# Varying an antibody Fv against a bacterial ABM domain-containing protein

Target, a bacterial ABM domain-containing protein or one domain of it: MSASIDSYYAVIFSNRLKASAYDDGYEATAARMVELAQQQPGFLGVESARDQSMGITISYWKDEASIKAWRNEAEHTVAREMGRTKFYQNYHLRVARVEREYEFEAE

Starting Fv: VH: QVQLQQSRAELARPGASVKMSCKASGYGSTGYFLQWVKQRPGQALEWIGYIFMLIDSAKNNQKFKDKATLTADKSSSTAYMQLSSLTSDDSAVYYCARRSLLKYYWGQGTTLTVSS VL: DIVLTQSPAILSVTPGDSVSLSCRASQSISNYLHWYQQRSHESPRLLITYATTLQSGIPSRFSGNGSGTDFTLNINSVETEDFGMYFCQQNSNLPLTFGGGTKLEIK

Backbone model:
Amino acid sequence: MSASIDSYYAVIFSNRLKASAYDDGYEATAARMVELAQQQPGFLGVESARDQSMGITISYWKDEASIKAWRNEAEHTVAREMGRTKFYQNYHLRVARVEREYEFEAE
Amino acid sequence: QVQLQQSRAELARPGASVKMSCKASGYGSTGYFLQWVKQRPGQALEWIGYIFMLIDSAKNNQKFKDKATLTADKSSSTAYMQLSSLTSDDSAVYYCARRSLLKYYWGQGTTLTVSS
Amino acid sequence: DIVLTQSPAILSVTPGDSVSLSCRASQSISNYLHWYQQRSHESPRLLITYATTLQSGIPSRFSGNGSGTDFTLNINSVETEDFGMYFCQQNSNLPLTFGGGTKLEIK
């Protein structure tokens, strides 16, 4: 194993947007959600990618307690500002524990 | 090996401003924090603030709110700290440090000397 | 602001001794406590994250324990390269804060 790490968690959020999402403020809302996440003590990082109709956002967390705290904060914020059905056609959220990682960088 | 390369030592006069840089190499796609820390000779470390490079979001220690301005250029993976209205109390070594996932890396430090 | 109080301020030992360095937080910081070593004229070097997680490349003679408000860095059988300053840092609340340090010096 080229690298040994302590365990940490990945929250994998896959989604498809409604056609109206960007007109309805999706970009600003997504940015605010990342801003709230990065303020949580156990937040370790985030990455995301999106093509024409599908997006994946992966956030990384030190422990399950920090994920729970983040979900509580996110649900409160989202409920107050807008409903989840405003932006998403569908979504799927998975929580996984990261046990190994490997990296490569080309010259 | 991940590297943080900080800009060269600075010599400045009271009242001037300086802008230091910290360039990260070897980072992946994951967003990371780049923090700034001050250390005067023989003194403890003081946290100035950090910037989350992915969304250019900065948080400053209230103590440094009017002293330090943190910015970033994501395309070059470079963070900047501008120190304004310099006084002799600003003479110190300034470190940048990267936090991403469970990894932490420190730059070599930039020495600022403010002399009359 | 969370105050981290390190003790003792100076610890004089002979190589081969085992030592414990204390860091006490003014309020609970869970396990969000990191330990650094700083040798003269060098950048800080991260030893331990999250109270107990030994960093890659750090000798196994270093260990950390504690949670809440009381934390300890242990060095089993001090070696000559271990002399220098040791700082704790909390990552629970903004502003992030450091302890005043413990100087480990040769007797």

The target site spans helical residues V34, E35 and Q38, a loop from P41 to F43, and strand residues Y8, L44 to E47 and Y60. Target loop residues D6, E101 and E103 add negative charge.

At the start, heavy-chain F33 and F52 rest against target Q38 and F43, while heavy-chain G31 and L101 form backbone hydrogen bonds with target V46 and L44, respectively. Numbering is sequential along each chain and follows no antibody scheme.

All structures and binding outcomes here are computed, and none has been measured. Each round modifies the incumbent, the best design so far, and is judged against it.

## Round 1: heavy-chain K103->N + light-chain Y50->W

In the prediction, this pair appears strongly detrimental to binding. Heavy-chain K103 bridges target E101 and E103, and light-chain Y50 lies against target K62. The variant cannot be placed reliably. Losing the positive charge is a plausible cause, though the bulkier tryptophan may contribute.

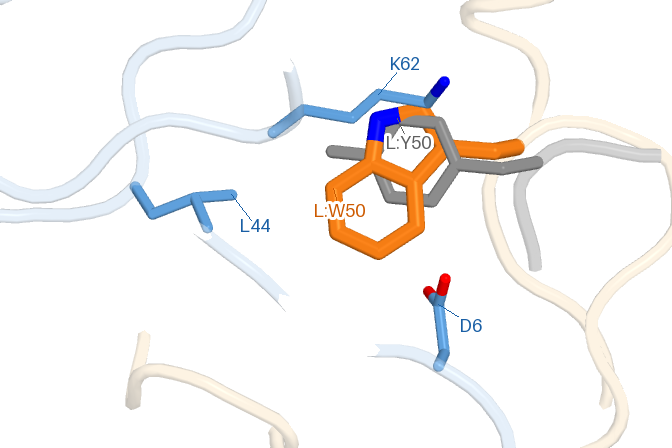
Light-chain Y50->W, with the old side chain gray, the new one orange, and target D6, L44 and K62 blue. Only one of the repeated predictions is pictured each time, with dashes for its possible hydrogen bonds; the text follows the consensus of the predictions, so the two can differ.

## Round 2: heavy-chain S57->H + heavy-chain L102->I + light-chain S92->D

The computed verdict on this variant is a severely impaired binder. Heavy-chain L102 sits against target D6, Y8 and L44, whereas both serines only graze the site. No dependable binding mode emerges. Isoleucine's branching near the backbone may spoil the fit, but its effect is not isolated.

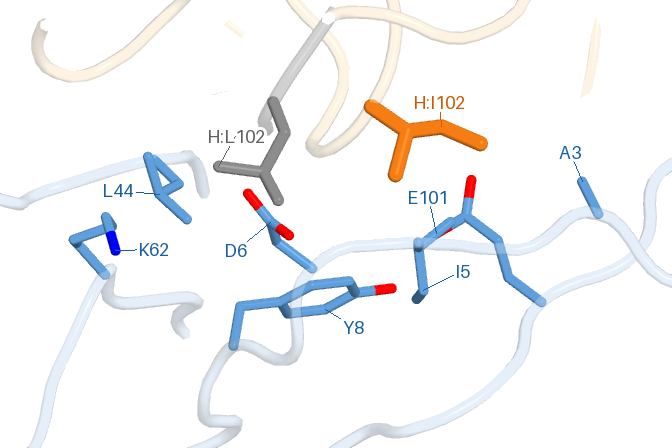
Heavy-chain L102->I beside target D6, Y8 and L44.

## Round 3: heavy-chain S100->W + light-chain T53->S + light-chain L96->Y

When these changes are applied, binding is expected to strengthen. Heavy-chain S100 only brushes target L44, but tryptophan covers target G45, V46, E47 and Y60. Glycine's lack of a side chain plausibly leaves room for the broad ring.

Light-chain S53 gives up threonine's hydrogen bond to target D6, and light-chain position 96 still makes no lasting contact. Elsewhere, heavy-chain Y50 gains a hydrogen bond to target Q38. The three changes share the result and pass into the new incumbent.

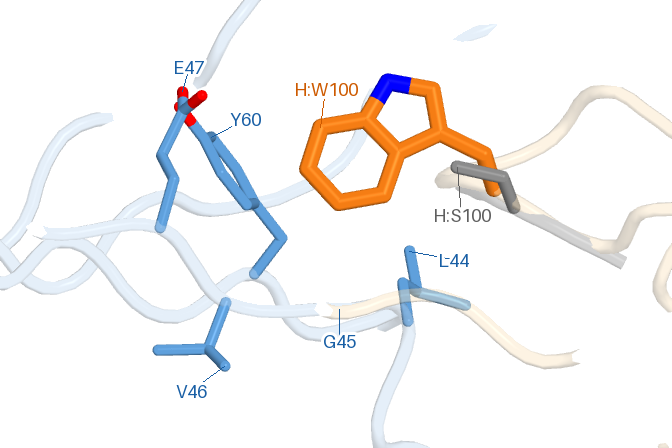
Heavy-chain S100->W with target L44 to E47 and Y60.

## Round 4: heavy-chain W100->N + heavy-chain L101->G + light-chain S92->Y

With these changes, predicted binding weakens. Heavy-chain N100 only skims the strand, and heavy-chain G101 keeps its backbone bond but loses the packing against target Y8 and Y60. Light-chain Y92 finds no stable partner. The Fv shifts, and heavy-chain G31 loses its bond to target V46. New contacts from heavy-chain F33 apparently cannot replace the lost nonpolar surface.

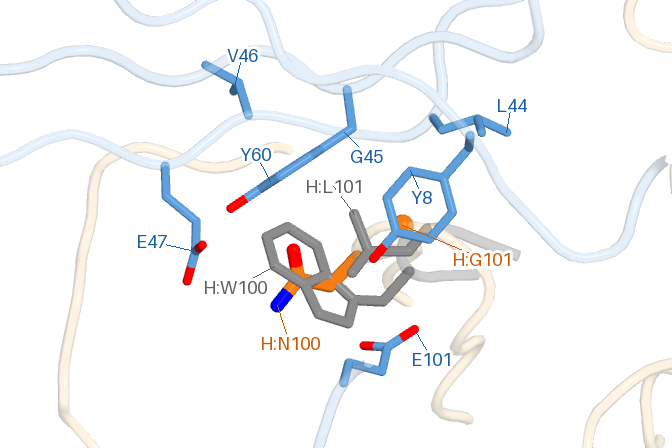
Heavy-chain W100->N + L101->G with target Y8, L44 to E47 and Y60.

## Round 5: heavy-chain S29->D + heavy-chain L101->P + light-chain Y32->L

This combination appears highly detrimental to modelled binding, and its placement is uncertain. Proline lacks an amide hydrogen and constrains the loop, so it could disrupt the backbone pairing with target L44. The other changes endanger a hydrogen bond from heavy-chain S29 to target V46 and the packing of light-chain Y32 against target P41 and G42.

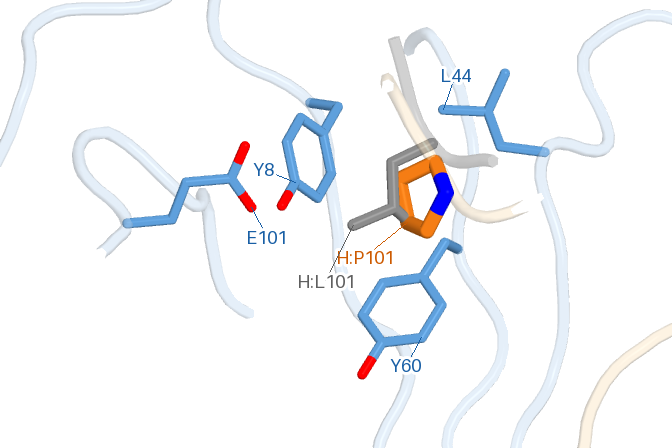
Heavy-chain L101->P near target Y8, L44 and Y60.

## Round 6: heavy-chain Y50->W + light-chain Y32->M + light-chain S56->E

For this variant, the predicted verdict is a much poorer binder, with no trustworthy complex. The changes remove the tyrosine that hydrogen-bonds to target Q38 and the ring that lies over target P41 and G42. Either loss could matter. Light-chain S56 has no regular contact, but glutamate adds negative charge to a binder facing an acidic site.

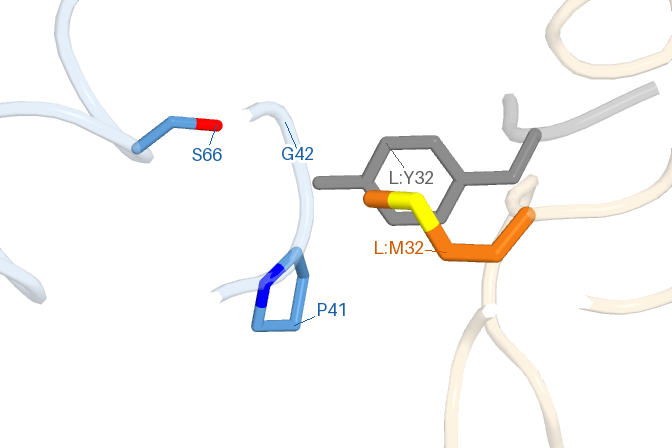
Light-chain Y32->M with target P41, G42 and S66.

## Round 7: heavy-chain Y50->R + L101->Y

When this pair is introduced, predicted binding falls sharply. Heavy-chain R50 still hydrogen-bonds to target Q38, and heavy-chain Y101 keeps target Y8 and Y60 while adding a hydrogen bond to target E47. However, heavy-chain W100 loses its packing against target G45, V46 and E47. The larger neighbour may displace it, costing more than the new bond returns.

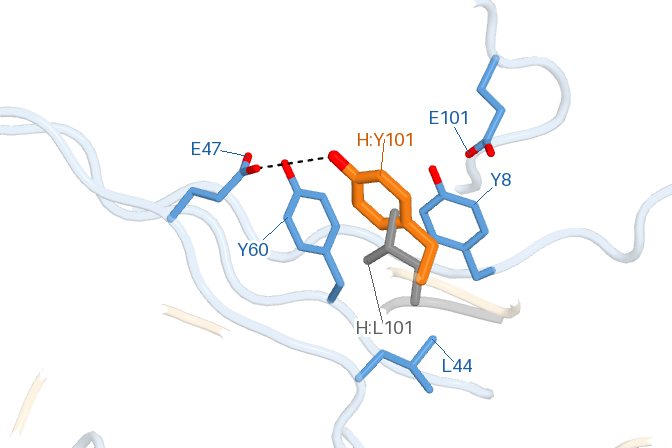
Heavy-chain L101->Y among target Y8, L44, E47 and Y60.

## Round 8: heavy-chain L101->I + light-chain Y50->P

With these two changes, computed binding weakens. Heavy-chain I101 preserves leucine's contacts and adds packing against target L44, although heavy-chain W100 loses target G45. Light-chain Y50 leans on target L44 and K62, whereas proline scarcely reaches K62. The missing ring, the altered heavy-chain packing or both may be responsible.

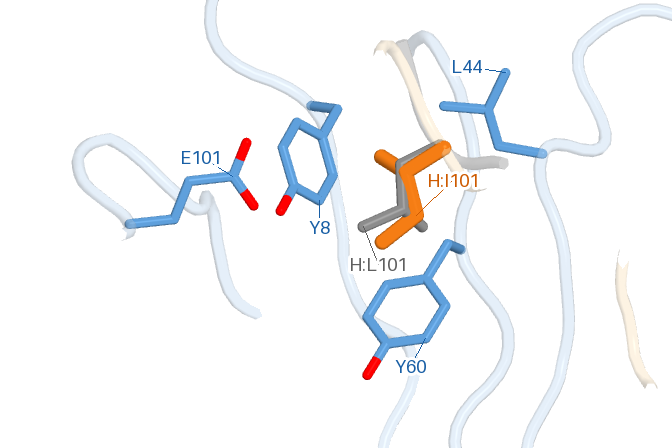
Heavy-chain L101->I beside target Y8, L44 and Y60.

## Round 9: heavy-chain S57->T + Y105->F

This pair appears inconsequential for predicted binding, and the incumbent stays. Target E35 loses a hydrogen bond from heavy-chain S57 and a salt bridge from heavy-chain K59. A faint contact between heavy-chain Y105 and target E103 also disappears. These polar interactions may be worth little because water can replace them.

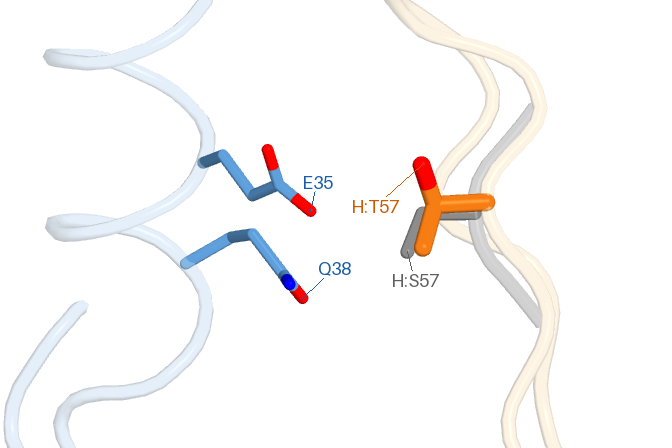
Heavy-chain S57->T with target E35 and Q38.

## Round 10: heavy-chain K103->R + light-chain L94->F

The modelled verdict on this variant is an improved binder. In the incumbent, heavy-chain K103 pairs only with target E103, while arginine reaches both E101 and E103. Its broad guanidinium group plausibly suits two carboxylates. Light-chain position 94 has no persistent contact before or after, though an indirect effect remains possible. Heavy-chain K59 loses its bridge to target E35. Both changes are carried forward.

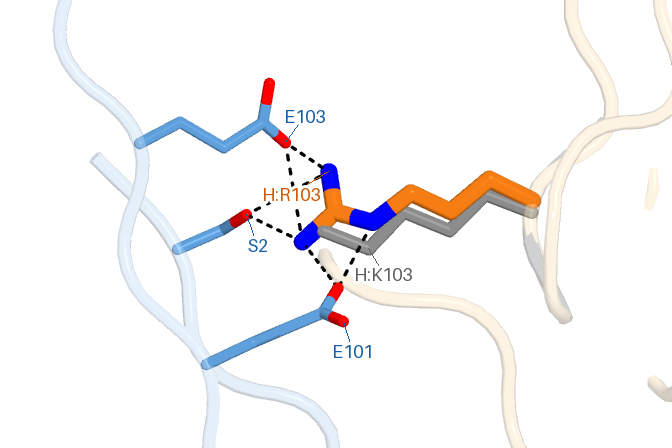
Heavy-chain K103->R with target E101 and E103.

## Round 11: heavy-chain W100->N + light-chain Y32->I + light-chain N91->M

When these changes are made, binding is expected to weaken greatly. No reliable complex results. Asparagine probably cannot cover the strand as tryptophan does, consistent with round 4. The light-chain changes also alter two neighbours of target P41, so the cause may be shared.

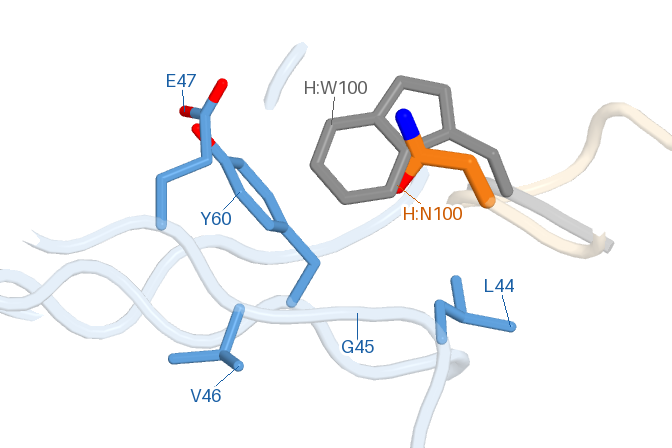
Heavy-chain W100->N near target L44 to E47 and Y60.

## Round 12: heavy-chain W100->D + L101->G

With this pair, modelled binding drops steeply, and the Fv has no convincing placement. Two large nonpolar side chains facing target Y60 vanish together. Aspartate may also repel target E47, and glycine may loosen the loop.

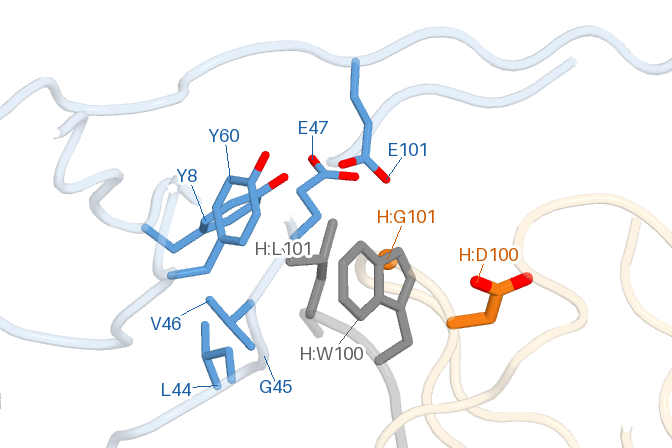
Heavy-chain W100->D + L101->G laid onto the incumbent's pose, with target Y8, L44 to E47 and Y60.

## Round 13: heavy-chain L54->H + R103->W

These changes appear very detrimental to computed binding, and the variant's orientation is unresolved. Heavy-chain L54 makes only glancing contact with target V34 and V46, whereas heavy-chain R103 holds two salt bridges. Neutral tryptophan cannot replace those, which offers a likely but unisolated explanation.

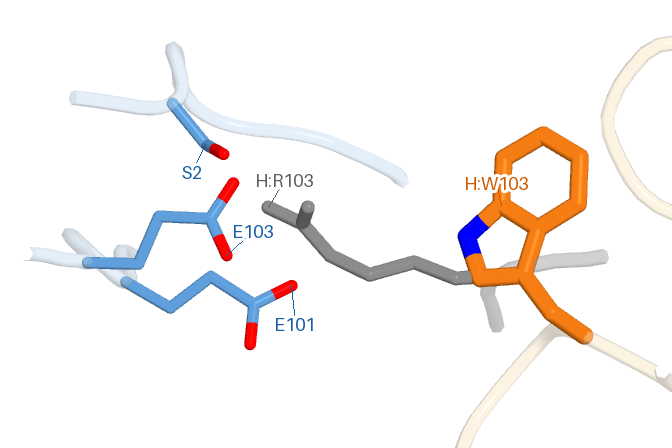
Heavy-chain R103->W beside target E101 and E103.

## Round 14: heavy-chain G28->T + D56->L

Here the predicted verdict is an improved binder. Neither position touches the target consistently, before or after, though heavy-chain Y50 gains packing against target Q38. The contacts do not readily explain the result; altered loop shape or reduced negative charge might. Both changes join the incumbent.

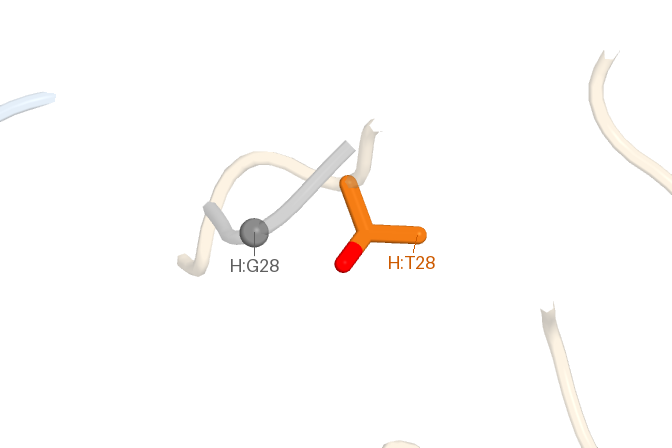
Heavy-chain G28->T, with no target residue near enough to draw.

## Round 15: heavy-chain L101->I + L102->D

When this pair is applied, binding is predicted to weaken severely. Isoleucine again retains leucine's contacts. Heavy-chain D102, however, abandons target Y8 and L44 and hardly meets target D6. A carboxylate probably suits neither the nonpolar patch nor its acidic neighbour. Hydrogen bonds to target E47, P41 and K62 are lost elsewhere.

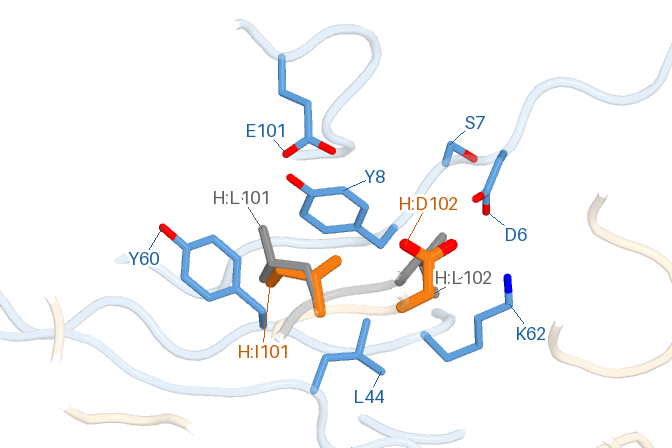
Heavy-chain L101->I + L102->D with target D6, Y8, L44 and Y60.

## The final design

The best design is that of round 14, predicted to bind far better than the start, with a moderately confident interface. It carries heavy-chain G28->T + D56->L + S100->W + K103->R and light-chain T53->S + L94->F + L96->Y.

Final Fv: VH: QVQLQQSRAELARPGASVKMSCKASGYTSTGYFLQWVKQRPGQALEWIGYIFMLILSAKNNQKFKDKATLTADKSSSTAYMQLSSLTSDDSAVYYCARRWLLRYYWGQGTTLTVSS VL: DIVLTQSPAILSVTPGDSVSLSCRASQSISNYLHWYQQRSHESPRLLITYATSLQSGIPSRFSGNGSGTDFTLNINSVETEDFGMYFCQQNSNFPYTFGGGTKLEIK

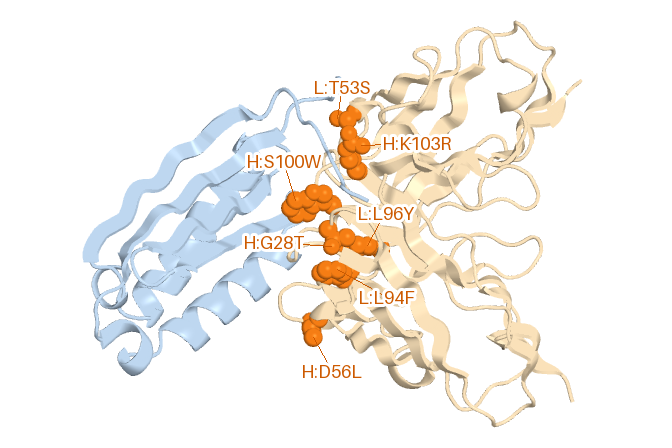
The final complex, with the target pale blue, the binder pale orange and side chains that differ from the start as orange spheres.

## What this target wants

The predictions favor a nonpolar stretch in the third heavy-chain binding loop, followed by a positive charge. Heavy-chain W100 covers target G45 to E47 and Y60. Heavy-chain L101 and L102 meet the patch of target Y8, L44 and Y60, and heavy-chain R103 pairs with target E101 and E103.

Around this core, the favored design keeps backbone bonds from heavy-chain G31 and L101 to the target strand. It also keeps aromatic rings: heavy-chain F33, Y50 and F52 around target Q38, and light-chain Y32 and Y50 near target P41. Polar contacts with target E35 seem dispensable.

The predictions disfavor variants with small polar residues at heavy-chain 100, replacements for either loop leucine, a neutral residue at heavy-chain 103, or substitutions of those three tyrosines. Because every round combines changes, these preferences remain inferences about individual positions.